# A nanobody interface on a bacterial 4Fe-4S ferredoxin-type protein

The target is a small bacterial protein containing a 4Fe-4S ferredoxin-type domain. Its binding site spans two helices, a β-strand and the adjoining loops. The binder is a 122-residue nanobody, numbered sequentially rather than by an antibody scheme.

Target: MAKGRVTIDREQCKGCSNCISVCPTKILYLDKENMNSWGYYPAAITDMEKCIGCANCAMMCPDICITVERLDKEEGK

Starting nanobody: QVQLVESGGGLVQAGGSLRLSCAASGRTDSINSMGWFRQAPGKERDIVAAIMFAFDMTYYADSVKGRFTISRDNAKNTVYLQMNSLKPEDTAVYYCNALGMDDEHYRSYRSWGQGTQVTVSS

Modelled complex:
Amino acid sequence: MAKGRVTIDREQCKGCSNCISVCPTKILYLDKENMNSWGYYPAAITDMEKCIGCANCAMMCPDICITVERLDKEEGK
Amino acid sequence: QVQLVESGGGLVQAGGSLRLSCAASGRTDSINSMGWFRQAPGKERDIVAAIMFAFDMTYYADSVKGRFTISRDNAKNTVYLQMNSLKPEDTAVYYCNALGMDDEHYRSYRSWGQGTQVTVSS
Repeated sequence: MAKGRVTIDREQCKGCSNCISVCPTKILYLDKENMNSWGYYPAAITDMEKCIGCANCAMMCPDICITVERLDKEEGK
Repeated sequence: QVQLVESGGGLVQAGGSLRLSCAASGRTDSINSMGWFRQAPGKERDIVAAIMFAFDMTYYADSVKGRFTISRDNAKNTVYLQMNSLKPEDTAVYYCNALGMDDEHYRSYRSWGQGTQVTVSS
């Protein structure tokens, strides 16, 4: 199971690919099949179960379109 | 929350150097990464450099590679941006940024500094 979940606001994403370059498990890519309404190919996720919840992708996003959630349920629960 | 205090901006001639500092306070144990964005007049804000604490990773925009160096204090609460070989196109407001993740929120959150002006004259 994934340790994190990445949510991407596709309509805010301008396809800069900064997030792709910093993902340690390499699960991010540009969705070349599904343009957003502004004409950009937004970032998307191919294999969420490999997400480790590091939030590197959120840090790199100049458009603040990425949120990362921790899915680890053992701590404090 | 995390508070960020920036310093080190100013006016410098092309080819010169500046060192920016960003000190974090507050809930600093939840910080995952810190870095610098900049916004020039008439342009969108964009990433300059970041240090991601997981895997000890750094990132540099292509336009600054080889000229800028991001580093952090071993205490993990202060980051620096050493800017060498400055060019007029580096003129911008530089914003410190921190991204945190903690057990209570389960969700990433961002904090910004107020910005510091860097002006590079020819």

The structures are computed, not measured, so every effect on binding is a prediction. Each design is compared with its parent, the best sequence up to that point.

## The helical face and the neighbouring strand

The first design combines S33R in CDR1 with R107E in CDR3, and predicted affinity is lower. In the parent, Ser33 rests against target Met59 and Arg107 forms a salt bridge with target Glu69. The variant cannot be placed reliably, but crowding at Met59 and repulsion from Glu69 are both plausible.

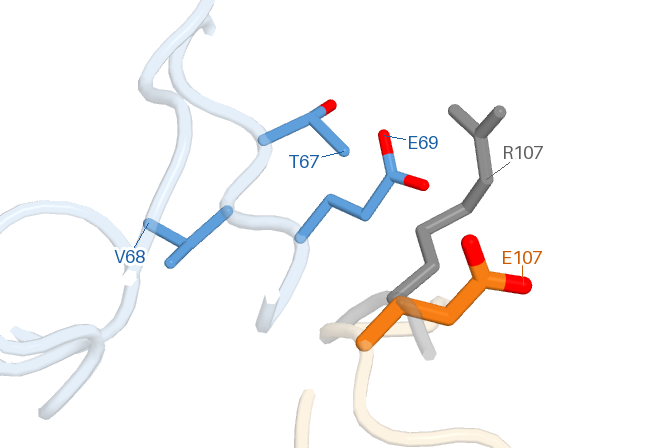
R107E beside target Thr67, Val68 and Glu69, with the old side chain gray, the new one orange and target residues blue. The close-ups each come from a single predicted structure, whose polar contacts are dashed; the description keeps to bonds found in a majority of the models.

With M52F in CDR2 and S108F in CDR3, the modelled interaction gets stronger. Phe52 exchanges contact with target Val22 for Met59, while keeping Asn56 and Met60. Phe108 gives up one of serine's hydrogen bonds but retains the backbone pairing with target Val68, and its ring lies against Gly53, Ala55, Val68 and Arg70. Either ring could help by burying nonpolar surface, and both are carried forward.

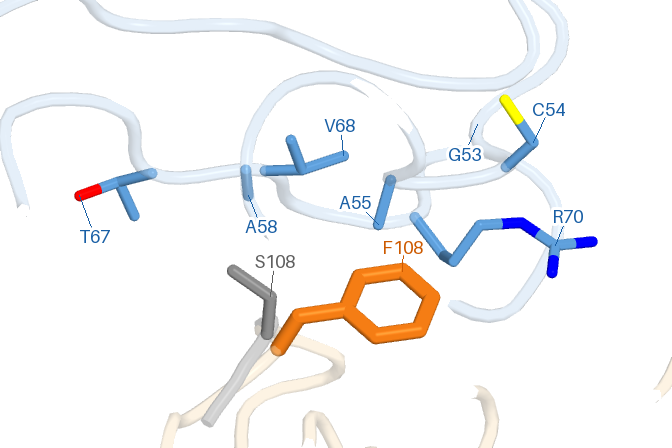
S108F among target Gly53, Ala55, Val68 and Arg70.

The design carrying F52L and F108V is predicted to bind worse. Leu52 touches target Val22 but loses Met60, and the short Val108 reaches only Val68. Hydrophobicity without sufficient size appears inadequate in at least one position.

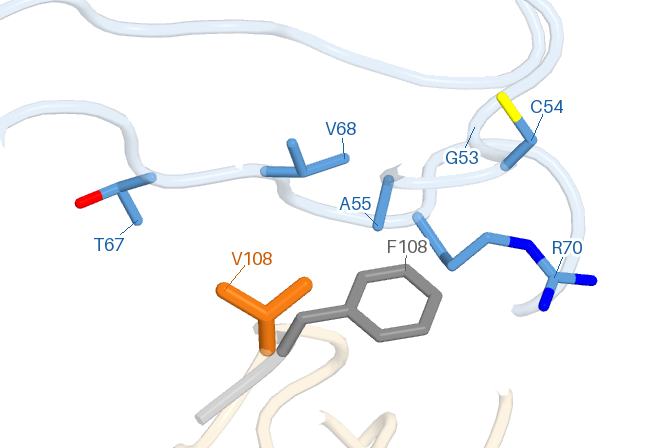
F108V near target Ala55, Val68 and Arg70.

Pairing F55P in CDR2 with F108L lowers predicted affinity and leaves the binding geometry uncertain. The pair removes the ring beside target Ile52, Cys54 and Asn56 as well as the one over Val68. Proline may also distort the loop.

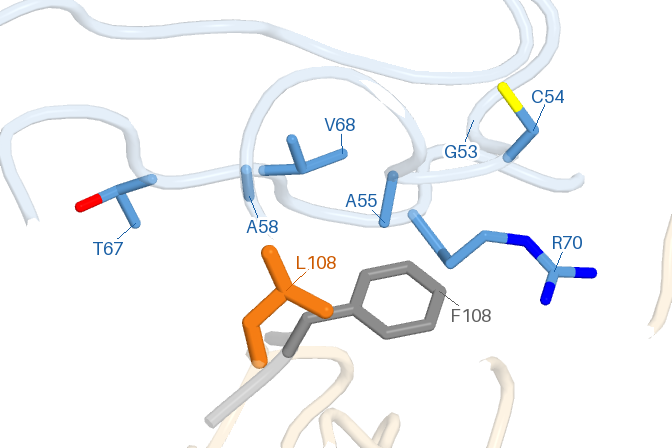
F108L near target Ala55, Val68 and Arg70.

Two CDR3 substitutions, Y106Q and R110H, raise predicted affinity and enter the parent. Gln106 keeps the backbone hydrogen bond to target Arg70 but loses tyrosine's contact with Lys73. His110 still meets target Ile64 and bonds to the Ala58 backbone, though arginine's bond to Met59 is gone. These contacts do not explain the gain.

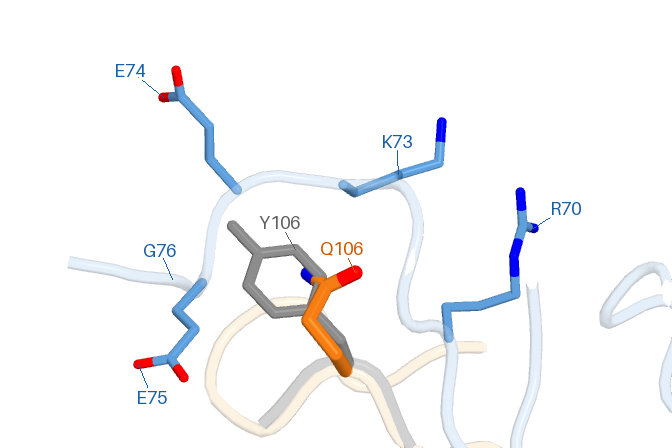
Y106Q beside target Arg70 and Lys73.

## Around target Met59, Met60 and Arg70

S33A and G35L together make the modelled interaction much weaker, with no dependable pose. Both CDR1 positions lie near target Met59, which Ser33 contacts and Gly35 only grazes. A leucine may not fit where there was no side chain, although losing the serine hydroxyl could also matter.

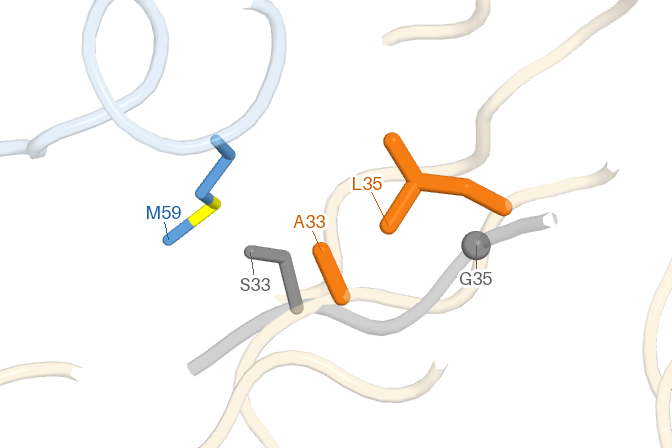
S33A and G35L beside target Met59.

Predicted affinity is also far lower with G35Q and the CDR2 substitution Y59R. Gln35 hardly engages target Met59, while Arg59 adds target Val22 to tyrosine's contact with Met60. Elsewhere, binder Asn32 loses its hydrogen bond to the target Cys54 backbone, and binder Phe52 and Phe55 lose Val22 and Pro24, respectively. This suggests displaced loops.

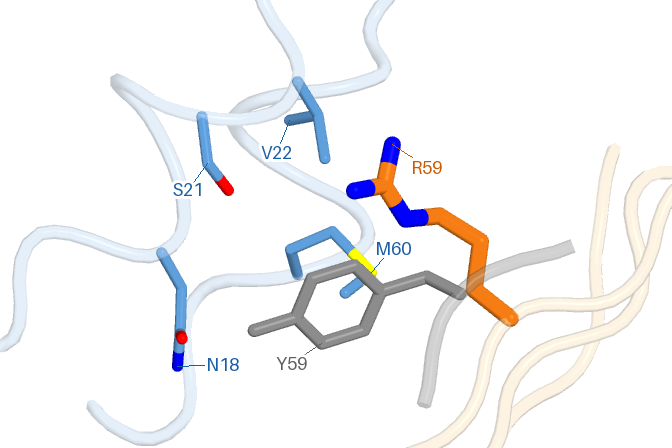
Y59R near target Val22 and Met60.

The CDR3 pair M101D and E104Y is predicted to bind worse. Asp101 replaces methionine's packing against target Arg70 with a salt bridge, and neither residue at 104 makes a lasting contact. An exposed ion pair may not repay the cost of removing water from its charges.

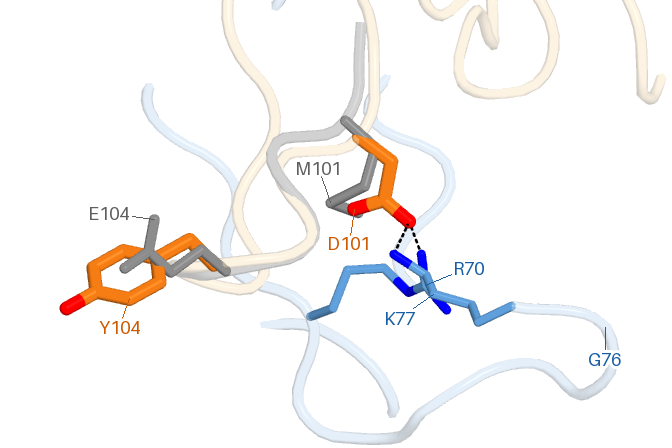
M101D and E104Y, shown with target Arg70, Gly76 and Lys77.

Introducing F55S with N97V in CDR3 leaves predicted affinity essentially unchanged, and the parent stays. Ser55 gives up the ring's contacts with target Pro24, Ile52, Cys54 and Asn56, while Val97 meets Met59 as asparagine did. Either the ring contributes little, or new packing by binder Phe37, Ala50 and His110 compensates.

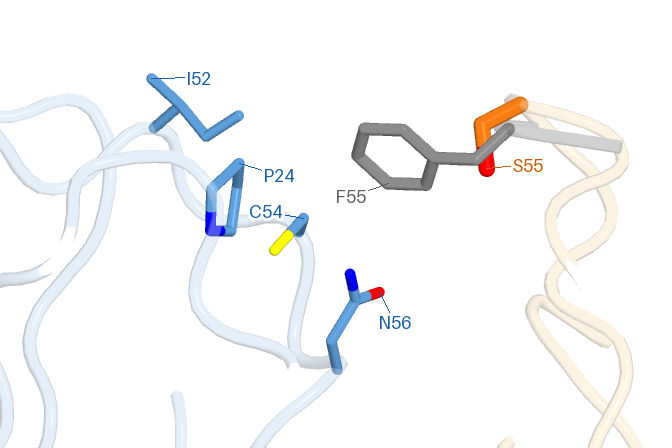
F55S near target Pro24, Ile52, Cys54 and Asn56.

When Y59R accompanies M101L, the modelled interaction gets stronger, and both are retained. Arg59 again lies against target Val22 and Met60, probably through its aliphatic stem. Leu101 preserves the packing on target Arg70, which binder Gln106 now joins. The contrast with the earlier Y59R design points to G35Q as the likely liability there.

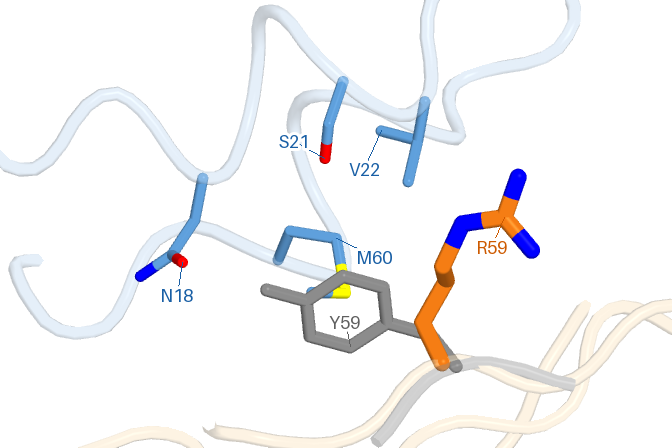
Y59R alongside target Val22 and Met60.

## CDR3 and the edges of the site

Q106N with F108L gives much lower predicted affinity. Asn106 retains the backbone bond to target Arg70 but no longer packs against it or Lys73, and binder Leu101 also loses Arg70. Leu108 touches the same residues as phenylalanine, so the loss may reflect a looser fit around Arg70.

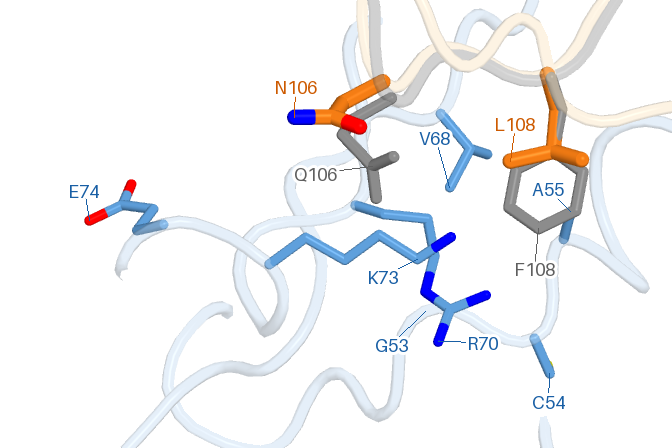
F108L and Q106N around target Val68, Arg70 and Lys73.

A design with R107D and H110T is predicted to bind far worse, and its position on the target is unresolved. In the parent, Arg107 lies along target Thr67 and Glu69, and His110 engages Ala58 and Ile64. Aspartate could repel Glu69, while threonine may be too short to replace histidine.

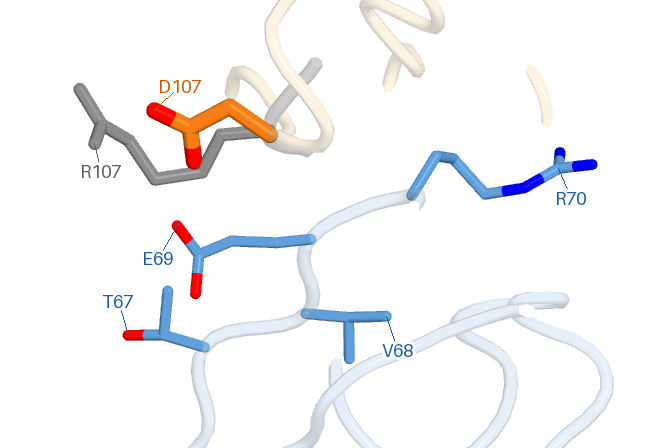
R107D laid onto the parent's pose, beside target Thr67 and Glu69.

Combining L101A and F108L makes the modelled interaction much weaker. Ala101 scarcely reaches target Arg70, and Leu108 loses the packing on Ala55, Val68 and Arg70. Its backbone bond to Val68 survives, suggesting that strand pairing needs side-chain support.

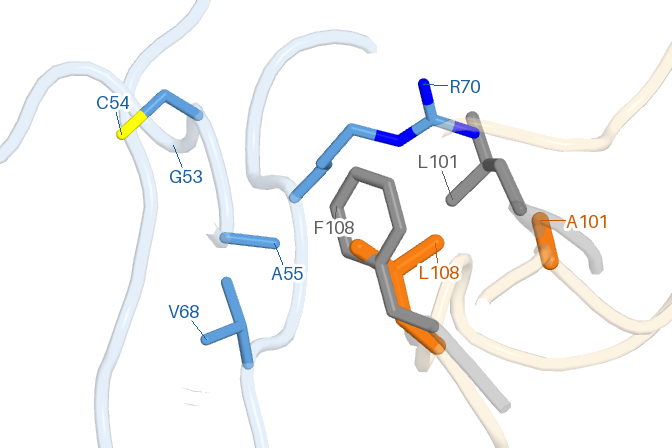
F108L and L101A near target Ala55, Val68 and Arg70.

For F52I with L99K, predicted affinity is far lower and no reliable pose emerges. The parent's Phe52 and its CDR3 residue Leu99 both contact target Met59, with Leu99 also covering Ala55 and Ala58. Lysine would bring a charge onto this nonpolar patch, and isoleucine offers less surface than the ring.

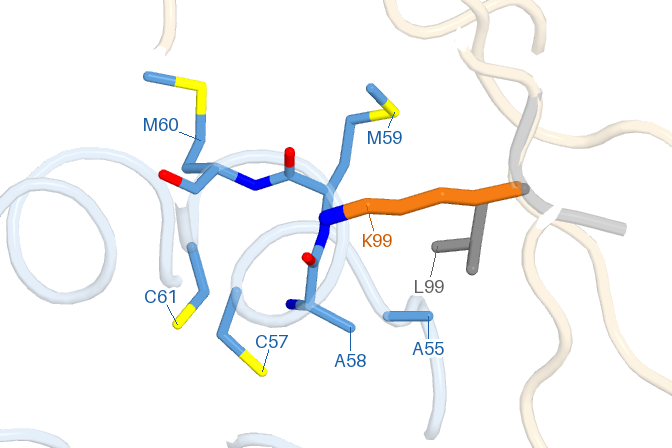
L99K laid onto the parent's pose, near target Ala55, Ala58 and Met59.

F55Y together with G100A in CDR3 is predicted to bind better, and both pass into the parent. Tyr55 does not maintain phenylalanine's contacts with target Pro24, Cys54 and Asn56, and position 100 has no steady partner before or after. The contacts offer no explanation, though alanine might stiffen the loop.

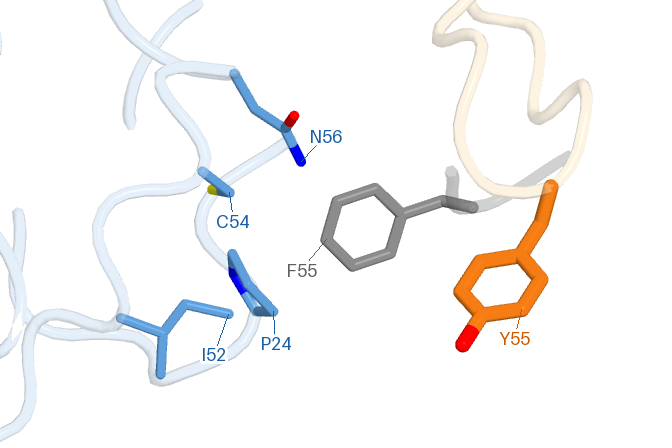
F55Y near target Pro24, Cys54 and Asn56.

The modelled interaction gets weaker with R59M and N97L. The binder's new methionine touches target Val22 and Met60 as arginine did, Leu97 still meets target Met59, and binder Ala50 gains contact with that residue. The cause is unclear, but added hydrophobicity is not sufficient here.

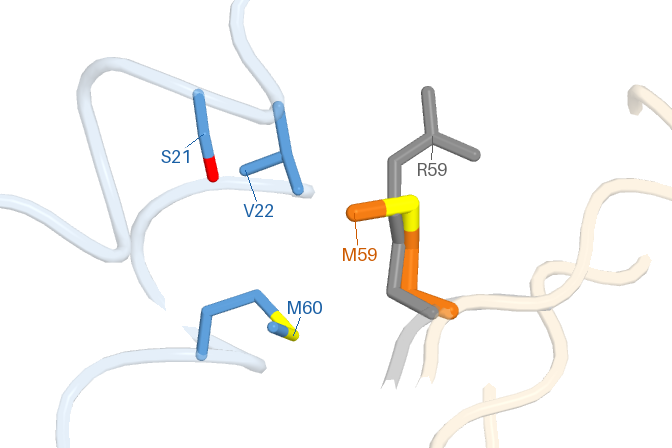
R59M beside target Ser21, Val22 and Met60.

R107K and F108V yield much lower predicted affinity. Lys107 keeps the positive charge but only brushes target Thr67, Val68 and Glu69, while Val108 falls short of Arg70. Both changes thin the packing along the strand.

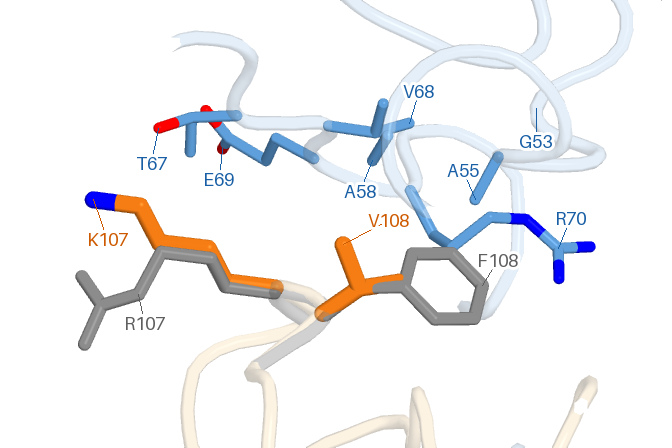
F108V and R107K along target Thr67, Val68, Glu69 and Arg70.

With Q106G and R107W, the nanobody is predicted to bind worse. Gly106 preserves the backbone bond to target Arg70 but has no side chain to lay against it. Trp107 contacts target Glu69, but loses Thr67 and offers no complementary charge.

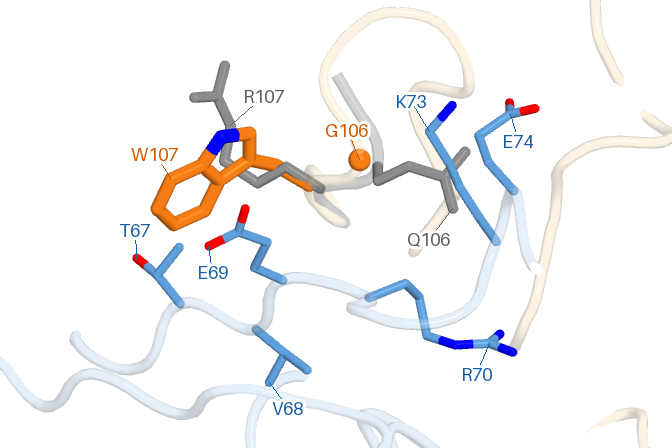
Q106G and R107W near target Thr67, Glu69 and Arg70.

## The assembled interface

The best design carries M52F, F55Y, Y59R, G100A, M101L, Y106Q, S108F and R110H. Its predicted affinity is far higher than that of the starting nanobody, and its interface is modelled with confidence.

Final nanobody: QVQLVESGGGLVQAGGSLRLSCAASGRTDSINSMGWFRQAPGKERDIVAAIFFAYDMTRYADSVKGRFTISRDNAKNTVYLQMNSLKPEDTAVYYCNALALDDEHQRFYHSWGQGTQVTVSS

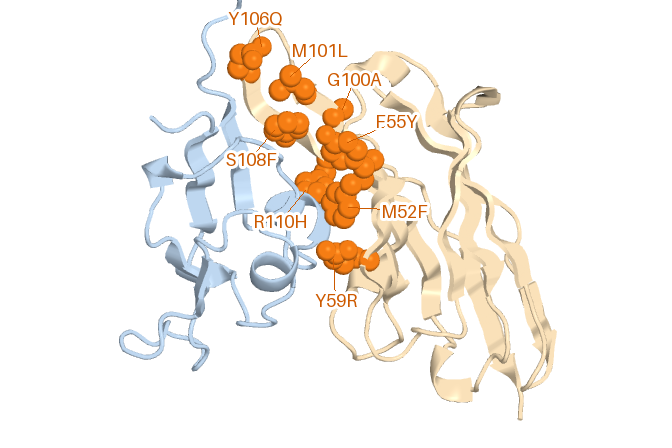
The final complex, with the target pale blue, the binder pale orange and side chains that differ from the start as orange spheres.

Because substitutions come in pairs, individual preferences remain inferences. The predictions favor nonpolar cover around target Met59 and Met60, supplied by binder Phe52, Leu99 and the stem of Arg59, with framework Phe37 and Ile47. Small residues at binder positions 33 and 35 appear to suit this face, and His110 and Trp112 cover target Ile64 beside it.

Along the target strand, the predictions favor backbone pairing from binder positions 106 and 108, supported by glutamine at 106, phenylalanine at 108 and arginine at 107 facing Glu69. Leucine at 101 also belongs to the favored combination, whereas position 55 seems to need no lasting contact. The changes to avoid, on these predictions, are bulk at 35, charge at 99, acidic residues at 101 or 107, and smaller aliphatic replacements for the rings at 52 and 108.